User: The target is SsrA-binding protein from Pseudomonadota, and the binder is a 93-residue minibinder.

Target sequence: MNITENRKAYHNYFIEDKYEAGISLQGWEVKAIKQNRVQLQESYIIIRNSEIFIVGMHISPLHTASKITDIDPKRNRKMLLKAKEINKLIGKVDQKGYSLVPLNLHFKNNLIKVEFALGKGKKSYDKRESLKNKEWNREKERLFKFSR

Starting binder: EDFEDIEDLIAEFEGDDDGYLARLFLDAIKQYFEDEDGEEEYLIRVLRQIIFFAEEDGDEEMAELVEELLEDLEDGDEDPDEVIRRFLRRRRR

Modelled complex:
Amino acid sequence: MNITENRKAYHNYFIEDKYEAGISLQGWEVKAIKQNRVQLQESYIIIRNSEIFIVGMHISPLHTASKITDIDPKRNRKMLLKAKEINKLIGKVDQKGYSLVPLNLHFKNNLIKVEFALGKGKKSYDKRESLKNKEWNREKERLFKFSR
Amino acid sequence: EDFEDIEDLIAEFEGDDDGYLARLFLDAIKQYFEDEDGEEEYLIRVLRQIIFFAEEDGDEEMAELVEELLEDLEDGDEDPDEVIRRFLRRRRR
């Protein structure tokens, strides 16, 4: 069940492998996310110190959270993956032109999960290479459709 | 270890730039100085990720700013603490 999607991800990146992780959330954050008070479009995924974080995700507190003194709507939030999985992602992100991008938040087994992906950026060189590949693939698809 | 107060340098830098990538950049610098282990390699990885996102967001100014620090760090023979402090001093307002 989707909570929210990062629609910009598919416009800004070529999306490759997809992954899923939990998020370390505070109680007020869980309540706010359940009421869709979360913005994913300006968030990023950062690997730091062999840990992985979703950063820039804004969660707006509910009015019932007025007694909580340590509310930070944009705090960095640790993503929950095994160390082995994080080490594999580090190797992939160390490839030039790649990073991890959040795709959506969703519920799985009553837990909030983030789906994220290895994304290839569209720098001028990478954009030129991608346009060649897309044009080639579209040409093959047209030829395939036409000959059918 | 001879710290000019890195928090004062960060505060001067932070005053005019409120984008989330700018906050992430400054947080990465703070954590580098708070950690005892000299995690230059992890800082460099975070800086590369920030550059990547800034370029894809079309924020050339942020990308060039962070890339300048990254190049200074990767040029390589200086103490990273001095490189970062000099970088922040040059950009202080």

Where does the binder sit?

Advisor: Its second and third helices lie against a target strand running through Tyr44, Ile46 and Arg48, with the target's Tyr13, Ser99 and Asp94 nearby. Nothing here is measured: the structures and all effects on binding are model predictions. Each step is compared with the reference, the best design so far.

User: The first step combines L24I and Q31M in helix 2 with Q49N in helix 3. Leu24 rests on the target's Ile46 and Val55, Gln31 hydrogen-bonds to its Arg48, and Gln49 to its Ile47 backbone. What happens?

Advisor: Predicted affinity is far lower, and no reliable pose emerges. Methionine lacks glutamine's amide and asparagine has less reach, so both bonds may suffer, but the substitutions cannot be judged separately.

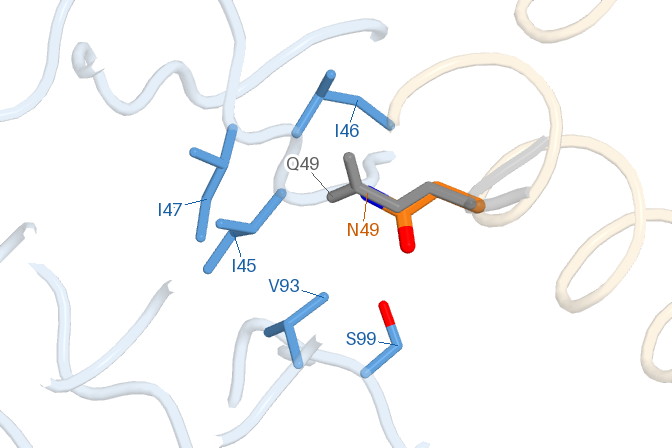
Q49N near the target's Ile46 and Ile47, with the old side chain gray, the new one orange and target residues blue. The close-ups each come from a single predicted structure, whose polar contacts are dashed; the description keeps to bonds found in a majority of the models.

User: What about E39R, at a binder loop position with no lasting target contact?

Advisor: The variant is predicted to bind much more weakly and cannot be placed with confidence. Contacts do not explain this, though the charge reversal may be unfavorable near a target rich in lysine and arginine.

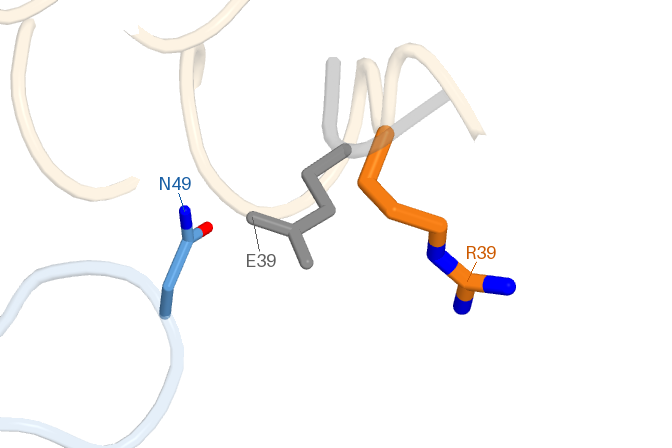
E39R beside the target's Asn49.

User: In helix 3, Arg45 forms a salt bridge with the target's Asp94. How does R45M fare?

Advisor: Predicted affinity falls sharply, with no dependable pose. Methionine is long but uncharged, which suggests the charge pair helps hold the binder in place.

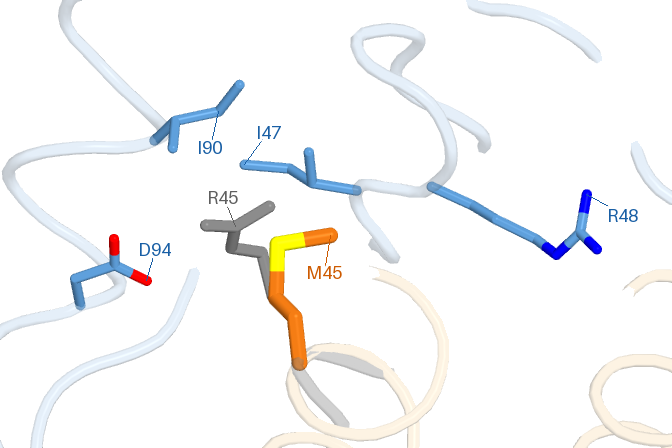
R45M with the target's Ile90 and Asp94.

User: Next come Y20H, E55W and E56W. In helix 2, Tyr20 packs on the target's Tyr44 and Val55 and hydrogen-bonds to its Gly56, Lys74 and Asn76. In helix 3, Glu55 grazes the target's Lys123, while Glu56 lies on its Tyr13 and Gly121 and bonds to the Lys122 and Lys123 backbone.

Advisor: This design is predicted to bind more weakly, and its pose is uncertain. Adjacent tryptophans may be too bulky, although the histidine could also be responsible.

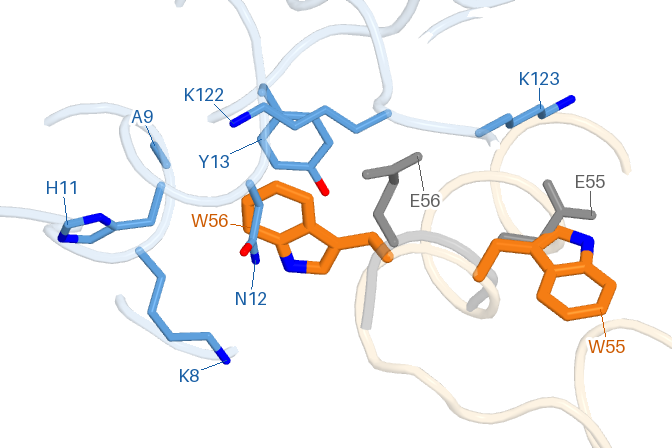
E55W and E56W near the target's Tyr13, Lys122 and Lys123.

User: And Y20P alone, replacing that same tyrosine with its packing and hydrogen bonds?

Advisor: Predicted affinity is much higher, and this becomes the reference. Pro20 packs on the target's Glu42 and Tyr44, giving up the tyrosine's hydrogen bonds. Proline often suits the start of a helix, and its compact, rigid ring may seat better here, but the contacts alone do not account for the gain.

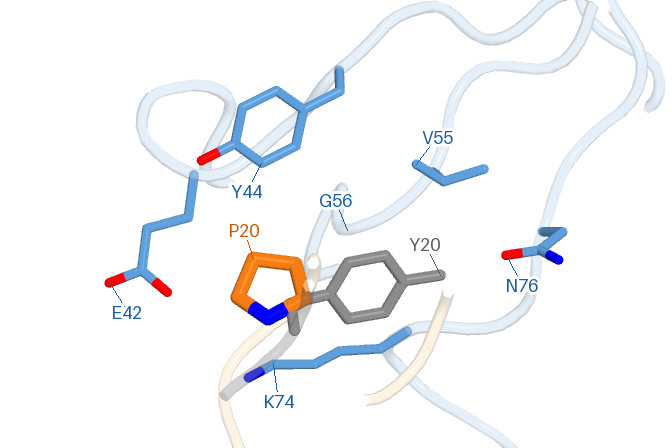
Y20P with the target's Glu42, Tyr44, Lys74 and Asn76.

User: Now take L24A, Y42D and F52N. Leu24 sits on the target's Ile46 and Val55. In helix 3, Tyr42 leans on the target's Asn49, and Phe52 on its Tyr13, Gly97 and Ser99.

Advisor: The design is predicted to bind more tightly, so all three carry forward. Ala24 and Asp42 only brush their former partners, while Asn52 hydrogen-bonds to the target's Tyr98 backbone. The binder's Asp27 now bonds to the target's Asn76, and its Arg45 packs on the target's Ile90. Smaller side chains may let the helices settle differently, though no single one can be credited.

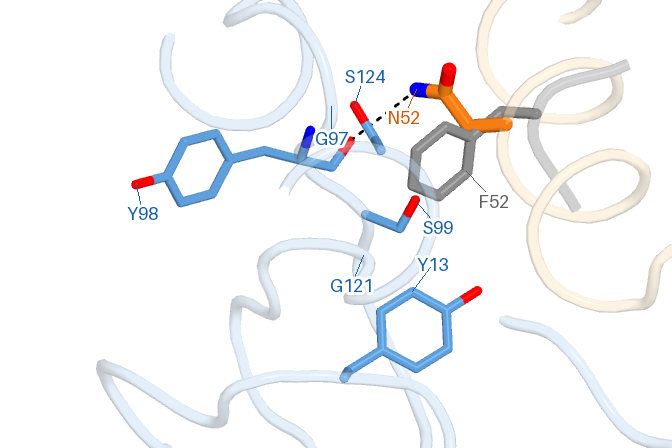
F52N among the target's Tyr13, Gly97, Tyr98 and Ser99.

User: Phe53, in helix 3, packs on the target's Tyr44, Ile45 and Ser99. What does F53N do?

Advisor: Predicted affinity is lower. Asn53 still touches the target's Tyr44 and hydrogen-bonds to its Tyr13, but loses Ile45 and Ser99. A small amide probably cannot replace the ring's broad nonpolar surface.

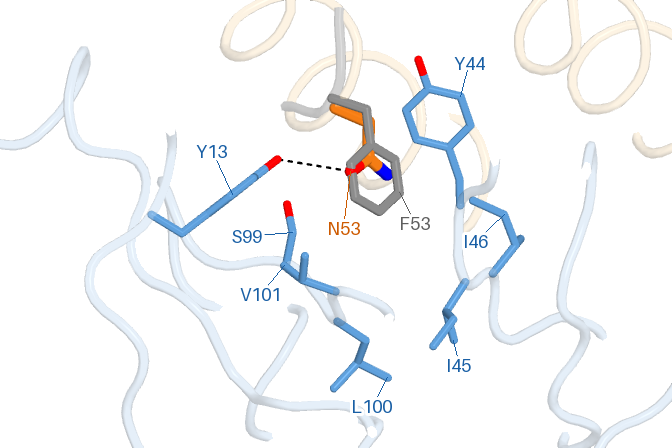
F53N with the target's Tyr13, Tyr44, Ile45 and Ser99.

User: How about N52Q, F53M and E56Q? Asn52 bonds to the target's Tyr98 backbone, Phe53 covers that same patch, and Glu56 bonds along the target's backbone from Lys122 to Ser124.

Advisor: Together they are predicted to bind more weakly. Gln52 adds a bond to the target's Gly97, and Gln56 keeps most contacts but loses Ser124. Met53 touches the target's Tyr44 and Ile46, leaving Ile45 and Ser99. Losing the ring is a plausible cause, though it is not isolated here.

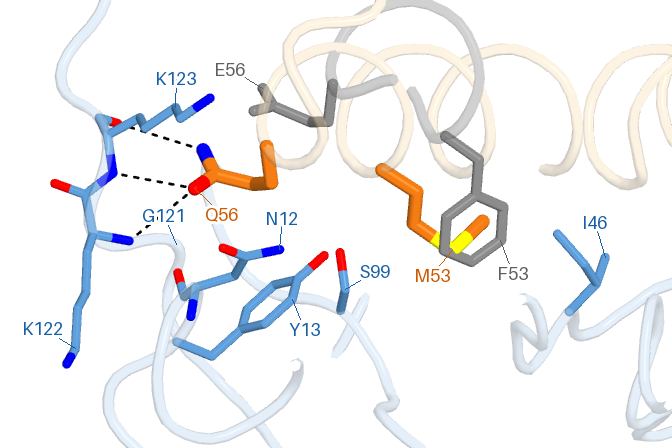
E56Q and F53M near the target's Tyr13, Ile46, Ser99 and Lys123.

User: Consider L21Y, V46M and F53Y. Leu21 in helix 2 touches the target's Tyr44, Val46 in helix 3 its Ile46 and Arg48, and Phe53 its Tyr44, Ile45 and Ser99.

Advisor: Predicted affinity is far lower. All three keep their partners, and Tyr53 adds bonds to the target's Ile45 and Leu100 backbone. However, the binder's Pro20 and Asp57 lose interactions with the target's Tyr44, and its Asp27 loses the bond to Asn76. Three larger side chains may crowd the interface.

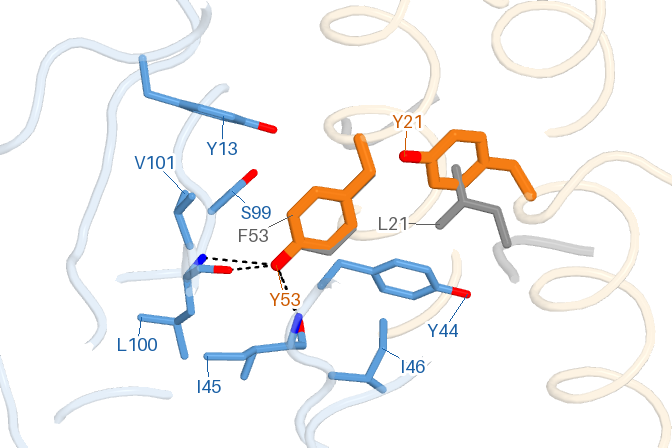
F53Y and L21Y around the target's Tyr44, Ile45 and Leu100.

User: What of L21A, R23H and E56M? Leu21 rests on the target's Tyr44, Arg23 in helix 2 pairs with its Asp72, and Glu56 bonds to its backbone around Lys123.

Advisor: The binder is predicted to bind far more weakly, and it shifts. Ala21 has no stable contact, His23 trades the salt bridge for packing on the target's Tyr44, and Met56 lies against the target's Tyr13, Tyr98 and Ser99. The binder's Phe53 slips off the target's Ile45 and Ser99. Several anchors seem to loosen together.

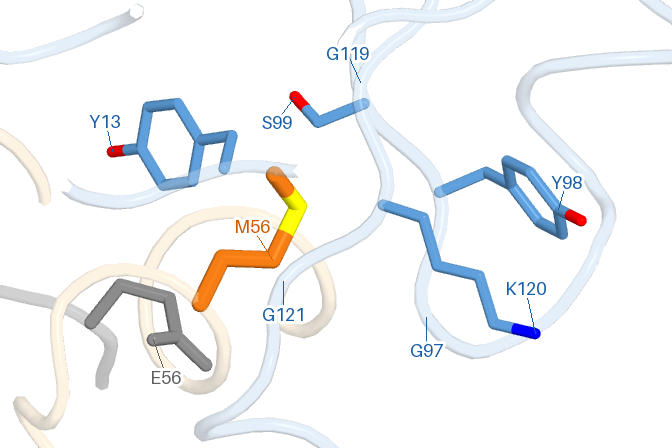
E56M with the target's Tyr13, Tyr98, Ser99 and Gly121.

User: The binder's loop residue Asp35 hydrogen-bonds to the target's Asn49. What follows from D35Y?

Advisor: Predicted affinity is about the same, and the reference stays. Tyr35 finds no lasting partner, while the binder's Gln31 bonds to the target's Arg48 and its Glu55 pairs with the target's Lys127. The loop bond appears dispensable.

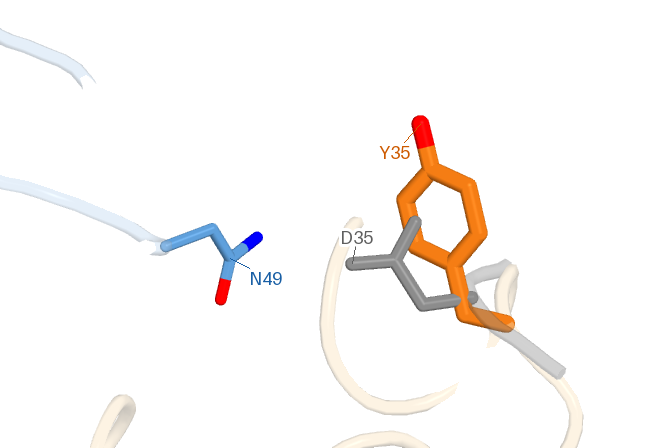
D35Y beside the target's Asn49.

User: Then G38V, E56V and M62L. Gly38 in the loop and Met62 in helix 4 have no steady target contact, and Glu56 has its packing and backbone bonds around the target's Lys123.

Advisor: Predicted affinity is higher, making this the reference. Val38 packs on the target's Asn49, Val56 on its Asn12 and Tyr13, and Leu62 makes no contact. The binder's Gln31 bonds to the target's Arg48, while its Asp35 releases Asn49. Compact nonpolar packing may outweigh the lost hydrogen bonds, but each substitution's share is unknown.

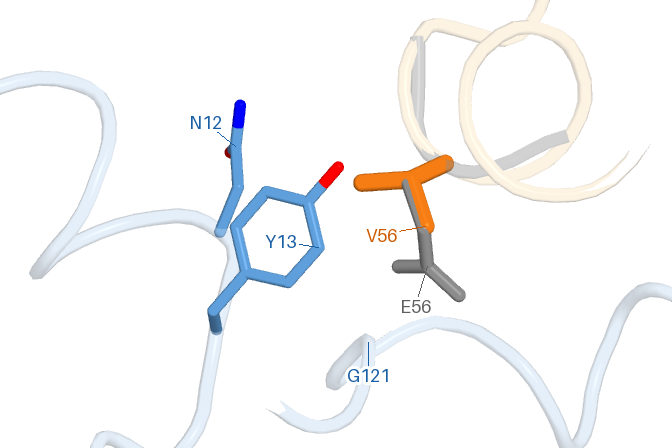
E56V with the target's Asn12, Tyr13 and Gly121.

User: What about Q49Y, E67D and E68Y? Gln49 packs on the target's Ile46 and Ile47 and bonds to the Ile47 backbone. Both glutamates, in helix 4, lack steady contacts.

Advisor: This variant is predicted to bind more weakly. The pose moves, with Tyr49 on the target's Ile47 and Val93, Tyr68 on its Phe144, and Asp67 free. The backbone bond disappears, hinting that glutamine's amide helps align the helix with the strand.

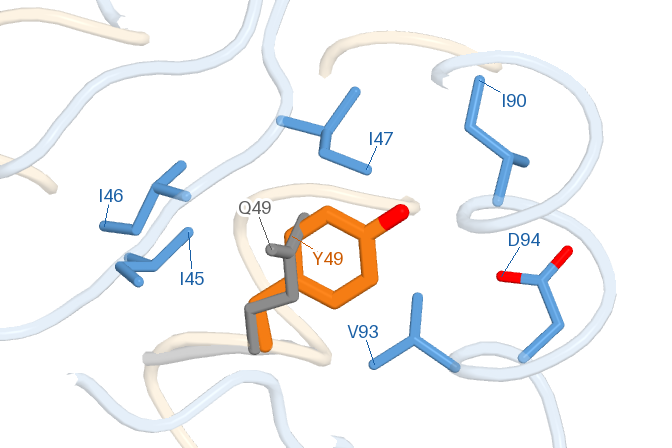
Q49Y near the target's Ile46, Ile47 and Val93.

User: Glu82 in helix 5 does not engage the target. Does E82R matter?

Advisor: Predicted affinity is essentially unchanged, so it is not kept. Arg82 also makes no contact, and is probably too distant for its charge to count.

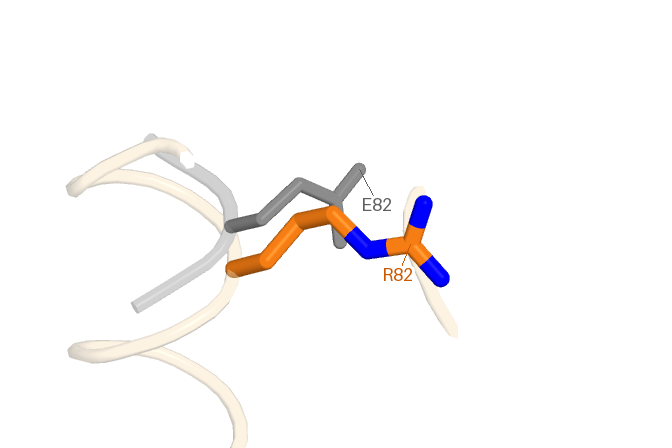
E82R, with no target residue close enough to draw.

User: And E60F, in helix 4, where Glu60 has no regular target partner?

Advisor: The design is predicted to bind about as tightly, and the reference stands. Phe60 finds no steady contact either, so its ring presumably adds no useful packing.

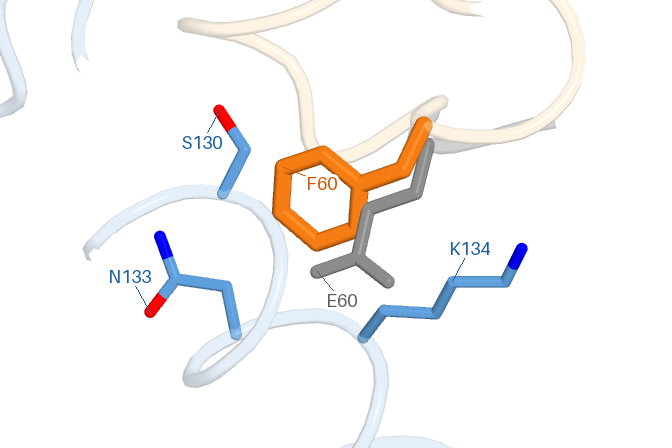
E60F near the target's Ser130, Asn133 and Lys134.

User: Take D57W, E61K and E67S. In helix 3, Asp57 pairs with the target's Lys8, and both packs on and hydrogen-bonds to its Tyr44. The two helix 4 glutamates make no steady contact.

Advisor: Predicted affinity is much lower. Trp57 keeps only the packing on the target's Tyr44, while Lys61 and Ser67 remain unengaged. The pose shifts, and the binder's Asp27 loses the target's Asn76. The missing carboxylate is a likely cause, though the binder's overall loss of negative charge may contribute.

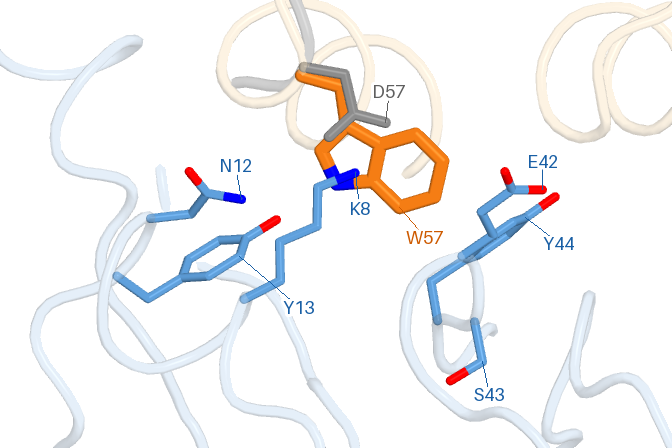
D57W with the target's Lys8 and Tyr44.

User: Which design comes out best, and what does this target want?

Advisor: The best carries Y20P, L24A, G38V, Y42D, F52N, E56V and M62L. It has a confidently modelled interface and is predicted to bind far more tightly than the start.

Final binder: EDFEDIEDLIAEFEGDDDGPLARAFLDAIKQYFEDEDVEEEDLIRVLRQIINFAEVDGDEELAELVEELLEDLEDGDEDPDEVIRRFLRRRRR

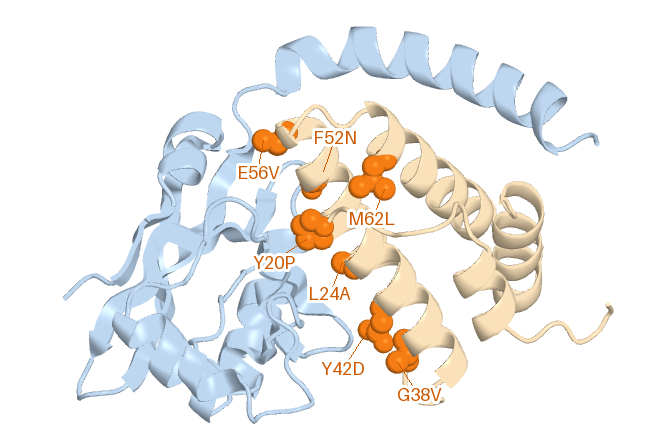
The final complex, with the target pale blue, the binder pale orange and side chains that differ from the start as orange spheres.

The predictions favor close packing along the target's strand from Tyr44 to Arg48, supplied by the binder's Pro20, Leu21, Val46 and Phe53, with Gln49 bonding to the strand's backbone. Single substitutions give the clearest support to proline at binder position 20, arginine at 45 opposite the target's Asp94, and phenylalanine at 53.

Grouped substitutions suggest, less firmly, compact side chains at binder positions 24, 42 and 52, and valines at 38 and 56. They also favor keeping Arg23 opposite the target's Asp72, Gln31 opposite its Arg48, and Asp57 opposite its Lys8 and Tyr44.

The predictions argue against arginine at binder position 39, a small polar residue at 53, and combinations that add large aromatics at 21, 49, 56 or 57. Extra hydrogen bonds alone do not ensure higher predicted affinity, and the substitutions tried at 35, 60 and 82 make little difference.